# Shaping a minibinder against a GGDEF domain-containing protein

Our target was a GGDEF domain-containing protein from Aeromonas caviae, and the sequence we will look at may be just one domain of it. The site ran along its N-terminal helix and continued onto a second helix and nearby loops. The binder was a 77-residue minibinder with three helices.

Target sequence: MKQAILKGLGLLNTKIDKLHTDSHTDPMTGLFNRRAMQQMLDEYEAERQPLTVIALDIDHFKAINDRFGHDVGDAVIVSLATLMQQDLRSDAALCRSGGEEFLLLLPGVSLAQAQKIAERLRTRVASHDMEVAGHITISLGVAHWGADATSIAAVLKEADKALYDAKSQGRNCVVVALG

Starting binder: SELEETFAELDEVLAEFEKIYAEADFDSPDADISKEDYELLLSIFKNTLSGFKNKGPFQAKMNYRRNEKKIQRIANQ

Predicted starting complex, target first:
Amino acid sequence: MKQAILKGLGLLNTKIDKLHTDSHTDPMTGLFNRRAMQQMLDEYEAERQPLTVIALDIDHFKAINDRFGHDVGDAVIVSLATLMQQDLRSDAALCRSGGEEFLLLLPGVSLAQAQKIAERLRTRVASHDMEVAGHITISLGVAHWGADATSIAAVLKEADKALYDAKSQGRNCVVVALG
Amino acid sequence: SELEETFAELDEVLAEFEKIYAEADFDSPDADISKEDYELLLSIFKNTLSGFKNKGPFQAKMNYRRNEKKIQRIANQ
Repeated sequence: MKQAILKGLGLLNTKIDKLHTDSHTDPMTGLFNRRAMQQMLDEYEAERQPLTVIALDIDHFKAINDRFGHDVGDAVIVSLATLMQQDLRSDAALCRSGGEEFLLLLPGVSLAQAQKIAERLRTRVASHDMEVAGHITISLGVAHWGADATSIAAVLKEADKALYDAKSQGRNCVVVALG
Repeated sequence: SELEETFAELDEVLAEFEKIYAEADFDSPDADISKEDYELLLSIFKNTLSGFKNKGPFQAKMNYRRNEKKIQRIANQ
């Protein structure tokens, strides 16, 4: 009985993964795409599930492409995606929201815990050798959506502003949005 | 279509598991799973398949991920 139903659940998941990958993942990185991200955000808002978001961007990415070519820039994006996924728990969702832009969704994670996660990611990326590109850094903006926030869209805007501030402060840093 | 064939296959699998649930002796010394754990796995299958049919593969993936630890715990027993 046990092995048959577990095999059935495996079959179900395999069929889902095939179609999910085709419509809800970024083909370069295998991360969630913007469509998947928006659906998760809509669901969290409908359920009133508190979450913290981390917006992040590769520092000086244009310079990497200009110096080494777009193939190396793409390799950096793929390596960054892999490195961050290795560090994250299964209930975290990592999305590629733009070319060198990523969004991390942390349902049920406090602002303080998310700041620690962001700093760990920053340090791990900074210490990692991307080979041809060498060492690169990321800048991160952190914002929390709680029960008293107006909308998740406003929190995304606050995370983007915090990310912009991180770049203005000299890059390779984490900025927490003012709640 | 390929999608319709997939759903037909999964419906047959669900029907088989519902039949086992109705007919099996979970109190038998030969039972390899409790009734409660079988009910849980069956419920996960039904809800995930329903989400897959009605809301698409993303909702189904999220439903599966929410239950993945429960599935793995039972698998490891």

Every structure here was computed, and every effect on binding comes from calculation rather than experiment.

At the start, the binder's first two helices and the loop between them covered a largely hydrophobic stretch of the target, including Met1, Ile5, Leu9 and Leu12. Its third helix reached across to the target's Phe32, Met40 and Glu43. We will compare each mutant with the reference, meaning the best design up to that point, beginning with the starting binder.

## E2D

The E2D change was predicted to be neutral for binding. Glu2, in the binder's first helix, had no steady contact with the target, and neither did the shorter aspartate. The charge was preserved, and the interface apparently had little to notice. The reference stayed as it was.

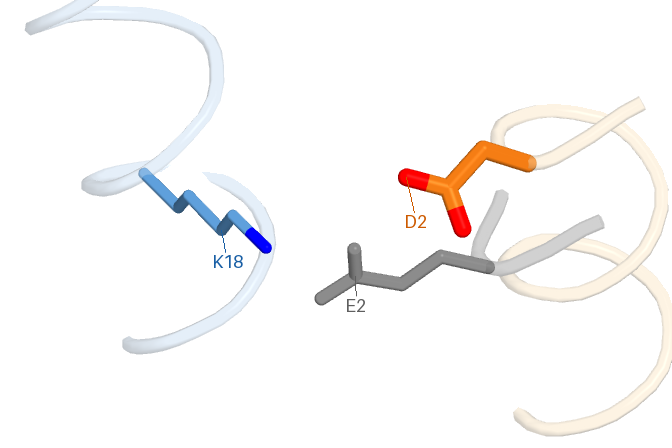
E2D near the target's Lys18, with the old side chain in gray, the new one in orange and target residues in blue. Each close-up shows one of several predicted models, with close polar atoms joined by dashes; some don't hold up in repeat predictions, and the text doesn't count them.

## R65L

When R65L was introduced into the reference, predicted binding was essentially unchanged. Arg65, in the binder's third helix, had rested against the target's Phe32 and hydrogen-bonded to the backbone of Ser90 and Ala92. Leucine cannot make those side-chain bonds and only grazed Phe32. Perhaps the bonds were worth little more than the water they displaced. Arg65 stayed.

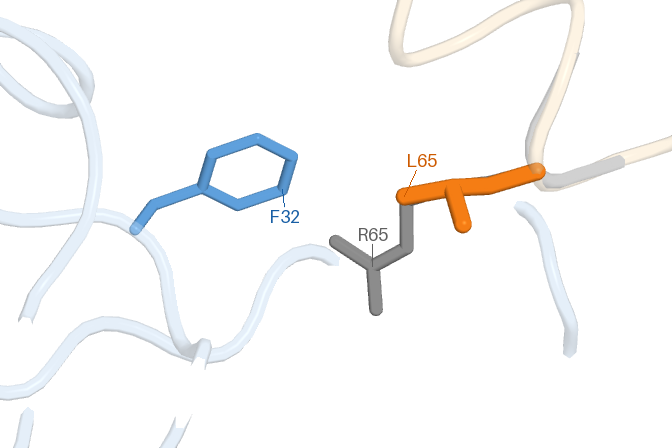
R65L beside the target's Phe32, with the old binder laid onto the new pose.

## I33F/Y38M

The modelled grip of the I33F/Y38M mutant loosened. The binder's loop residue Ile33 had touched the target's Met1 and Lys2, while Tyr38, in its second helix, had covered Met1 and Ile5. The mutant could not be placed reliably on the target, so we cannot describe its contacts. Moving the aromatic bulk may have spoiled the fit around Met1, but we cannot blame either substitution alone. Neither was kept.

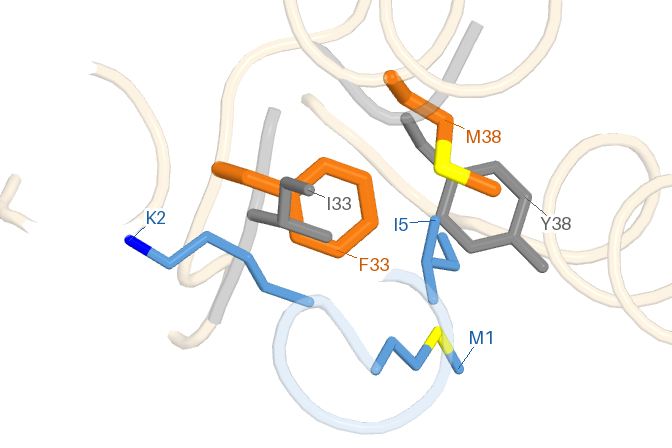
I33F/Y38M with the target's Met1, Lys2 and Ile5.

## Q59H

The predicted outcome of Q59H was no real change in binding. Gln59, in the binder's third helix, had only brushed the target's Glu43. Histidine brushed Gln39 as well, but one polar side chain with marginal contact had simply replaced another. The reference was unchanged.

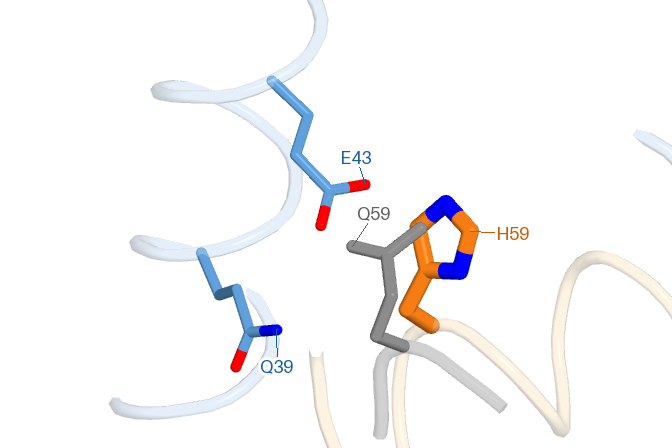
Q59H beside the target's Gln39 and Glu43.

## Q59M

The Q59M change was predicted to help binding. At that same position, methionine settled against the target's Glu43, and the binder's Lys55 gained a salt bridge to that glutamate. Remember that glutamate has a short hydrocarbon stem beneath its charge. A flexible, nonpolar side chain may have lain along it more comfortably than glutamine or histidine did. This mutant became the reference.

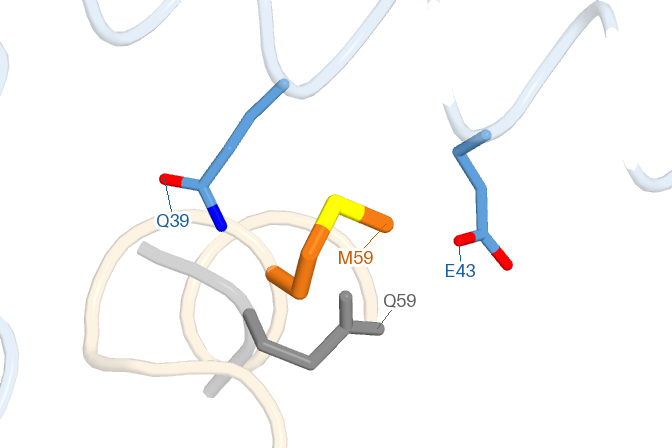
Q59M beside the target's Gln39 and Glu43.

## P57S

With P57S in the reference, computed binding was left about the same. Pro57, near the start of the binder's third helix, had leaned on the target's Leu19 and His20. Serine kept the His20 contact and hydrogen-bonded to the Leu19 backbone, while the binder's Met59 picked up the target's Gln39. The new bond may merely have offset the loss of proline's rigid, nonpolar ring. Pro57 stayed.

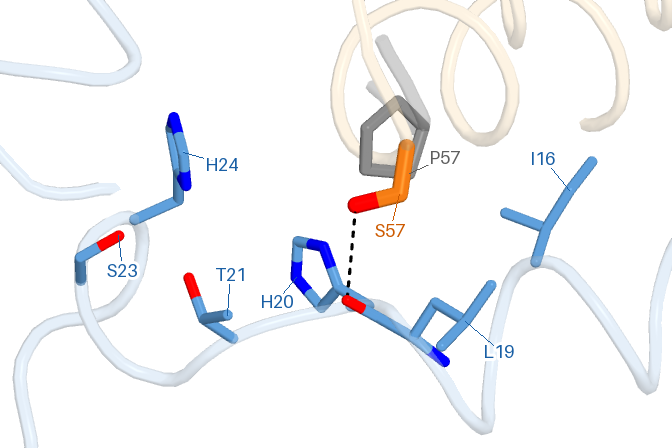
P57S with target residues including Ile16, Leu19, His20 and His24.

## G51F/M62W

The predicted grip of the G51F/M62W mutant tightened greatly. Gly51, in the binder's second helix, had made no steady contact, whereas phenylalanine reached the target's Glu43. In the third helix, Met62 had touched the target's Phe32, and tryptophan now spread over Met40, Glu43 and Tyr44. Elsewhere, the binder's Met59 gained contact with Gln39, and its Arg65 lost the hydrogen bond to the Ser90 backbone.

The large rings plausibly covered surface on the target's second helix that the smaller residues had left open. They arrived together, so we cannot divide the credit. Both went into the new reference.

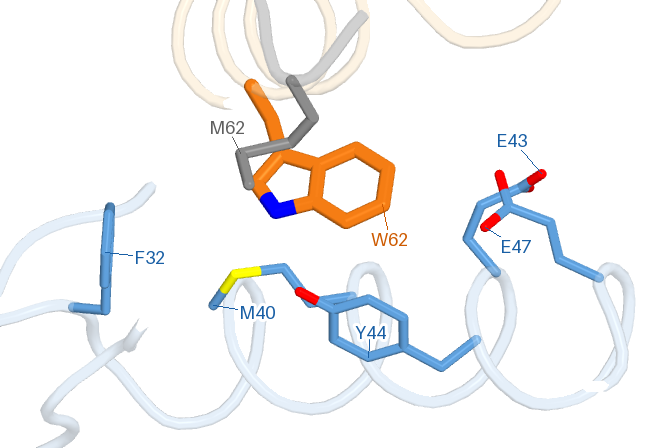
M62W with the target's Phe32, Met40, Glu43, Tyr44 and Glu47.

## F17L

F17L brought no real change in predicted binding. Phe17, in the binder's first helix, had lain over the target's Ala4, Ile5 and Gly8, and leucine kept Ala4 and Ile5. The binder's Leu42 gained contact with Ile5 as its Leu41 lost Leu6. This patch seemed to accept a smaller hydrophobic residue without rewarding it, and Phe17 stayed.

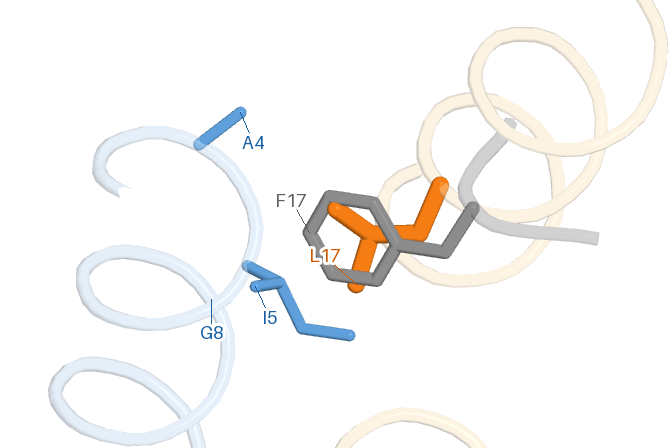
F17L over the target's Ala4, Ile5 and Gly8.

## L10I

The L10I change was computed to be neutral. Leu10, also in the binder's first helix, had met the target's Leu11 and Leu12, while isoleucine met Leu12 and Lys15. The binder's Leu49 and Phe52 also gained contact with Leu12. Changing the branching apparently just redistributed the packing, and the reference stood.

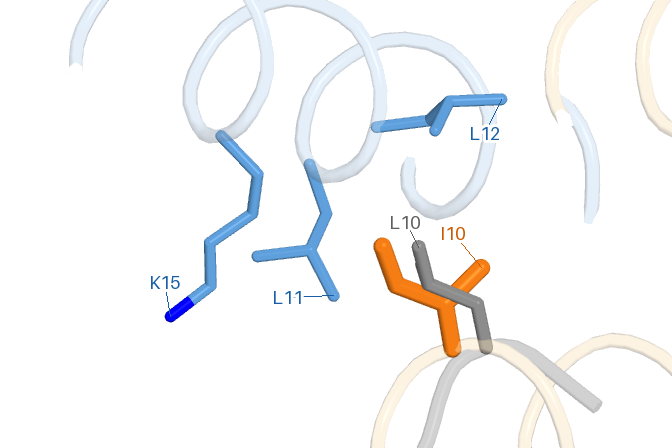
L10I with the target's Leu11, Leu12 and Lys15.

## F58S

When F58S was introduced, predicted binding improved. Phe58, in the binder's third helix, had nestled among the target's His24, Phe32, Ala36 and Met40. Serine gave that up and hydrogen-bonded to the target's Asp22 through both its backbone and its side chain.

Now watch the neighbouring binder residues. Lys55 traded its Glu43 salt bridge for a backbone hydrogen bond to the target's His24, Pro57 moved from His20 to Asp22, and Met59 moved from Glu43 to His24. Removing the ring seems to have let this whole segment settle against the target's polar loop. This mutant became the reference.

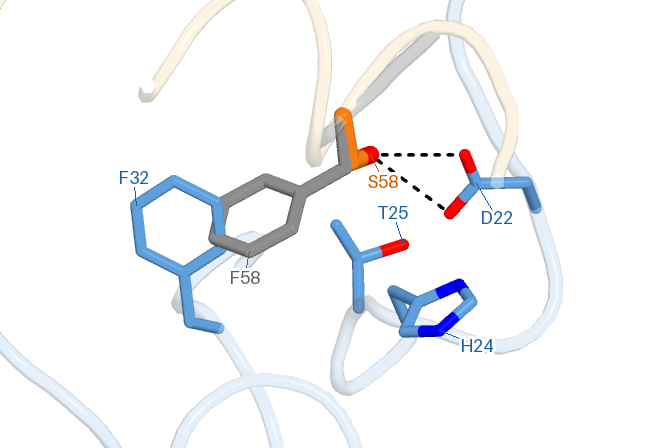
F58S with the target's Asp22, His24, Thr25 and Phe32, with the old binder laid onto the new pose.

## F17M

The modelled grip of the F17M mutant neither tightened nor loosened. Methionine kept only Ile5 from the target patch that the binder's Phe17 had covered. Elsewhere, the binder's Leu10 gained the target's Lys15, and its Leu41 lost Leu6. As with leucine, nonpolar contact with Ile5 appeared to be enough. Phe17 was retained.

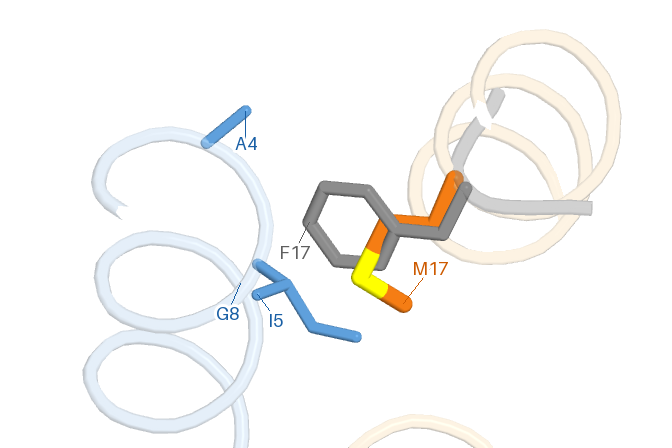
F17M over the target's Ala4, Ile5 and Gly8.

## L41M

The expected outcome of L41M was no real change in binding. At this position in the binder's second helix, leucine and methionine both sat against the target's Ile5, Leu6 and Leu9. Similar size and hydrophobicity probably made them interchangeable, and Leu41 stayed.

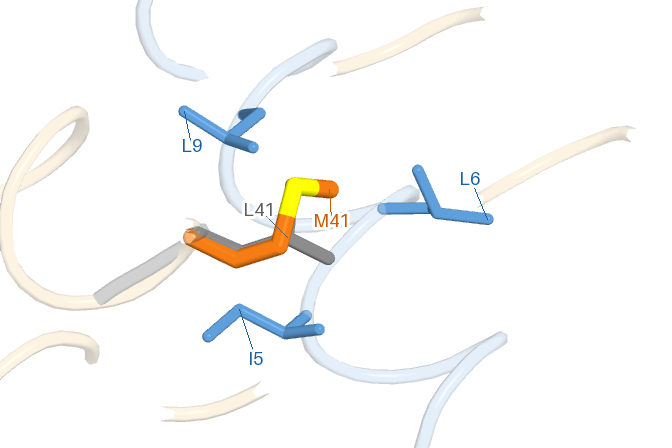
L41M against the target's Ile5, Leu6 and Leu9.

## S58F/R65K

The S58F/R65K change was predicted to hurt binding. Restoring the binder's Phe58 recovered contact with the target's His24, Phe32 and Ala36 but removed the hydrogen bonds to Asp22. The binder's Lys55 and Met59 left His24 for Glu43, and its Pro57 returned to His20. Lys65 only skimmed the target's Ser90, where arginine had made firmer contact.

Since F58S alone had helped, its reversal is the likelier cause, although the lysine may have contributed. Neither substitution was kept.

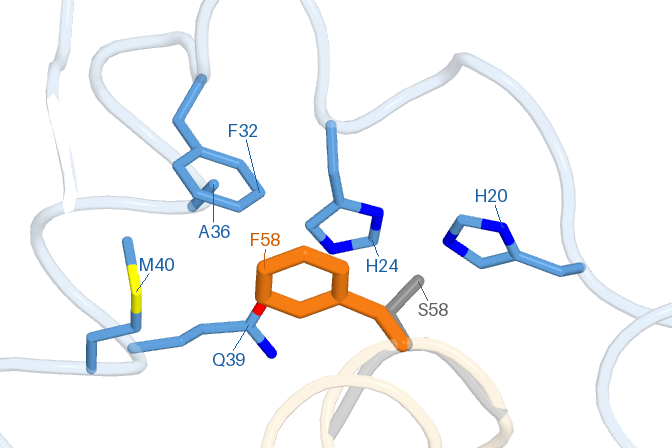
S58F with target residues including His24, Phe32 and Ala36, with the old binder laid onto the new pose.

## P57K/I71W

When P57K/I71W was introduced, predicted binding was greatly weakened. The binder's Pro57 had rested on the target's Leu19 and Asp22. Lysine stretched along Ile16, Asp17 and Leu19, hydrogen-bonded to the backbone of Asp17 and Leu19, and bonded to Asp22 through its own backbone. Farther along the binder's third helix, Trp71 touched the target's Leu9 just as Ile71 had.

Further contacts appeared elsewhere, so the contacts do not explain the loss. Burying lysine's charge or accommodating tryptophan's bulk could have been costly, but neither was tested alone. The reference held.

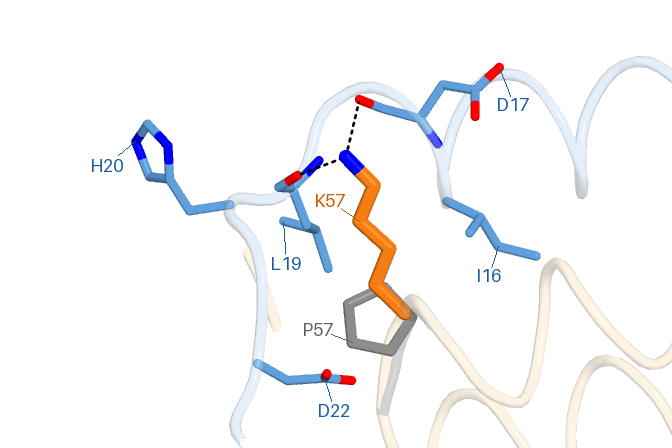
P57K with the target's Ile16, Asp17, Leu19, His20 and Asp22.

## P57A/S58F

The computed grip of the P57A/S58F mutant loosened. The binder's Ala57 touched the target's His20 instead of Leu19 and Asp22, and Phe58 again exchanged the Asp22 hydrogen bonds for contact with His24, Phe32 and Ala36. The binder's Lys55 and Met59 swung back from His24 to Glu43, with Met59 also losing Ala36. This recurring shift points to the phenylalanine, though alanine's share is unknown. Both substitutions were dropped.

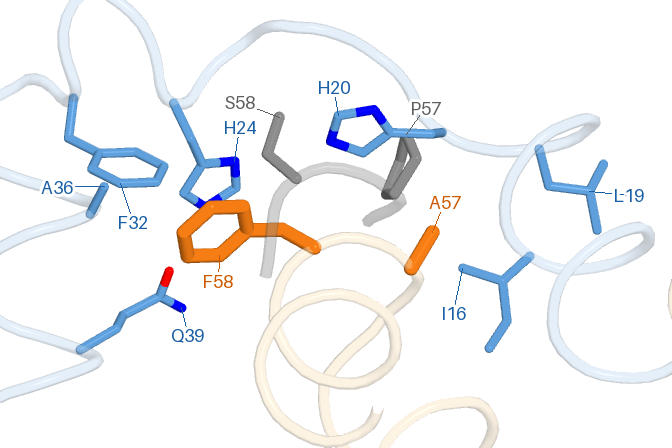
P57A/S58F with target residues including Leu19, His20, His24, Phe32 and Ala36.

## What the predictions favored

The best design overall carried G51F/F58S/Q59M/M62W. It had a confidently modelled interface and was predicted to bind far better than the starting binder.

Final binder: SELEETFAELDEVLAEFEKIYAEADFDSPDADISKEDYELLLSIFKNTLSFFKNKGPSMAKWNYRRNEKKIQRIANQ

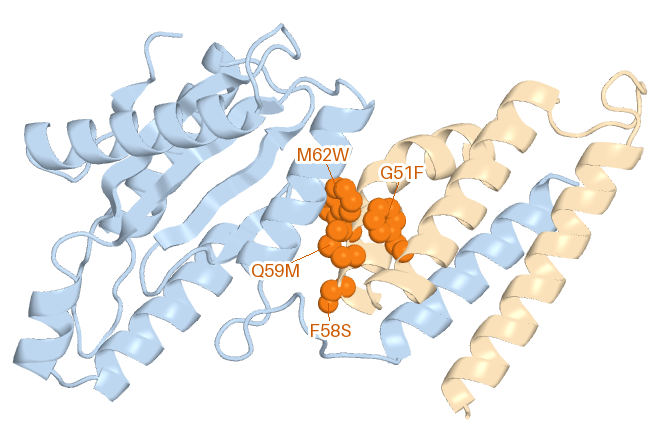
The whole final complex, with the target in pale blue, the binder in pale orange and side chains that differ from the start as orange spheres.

So what did this target want? Along its N-terminal helix, the predictions favored keeping a hydrophobic cover, supplied by the binder's Leu10, Phe17, Leu41, Phe45 and Phe52. Positions 10, 17 and 41 accepted other nonpolar side chains without gain. The binder's Glu9 and Lys61 added salt bridges to the target's Lys15 and Asp17, although these were never varied.

The predicted gains came farther along the site. The target's second helix favored aromatic bulk from binder positions 51 and 62, taken as a pair, and methionine over glutamine or histidine at 59. The target's loop at Asp22 favored a small, hydrogen-bonding serine at binder position 58.

The predictions argued against returning phenylalanine to position 58, changing Ile33 and Tyr38 together to phenylalanine and methionine, or combining Lys57 with Trp71. Above all, they favored matching each side chain to its local surface, with nonpolar bulk against the target's helices and a small polar residue at its loop.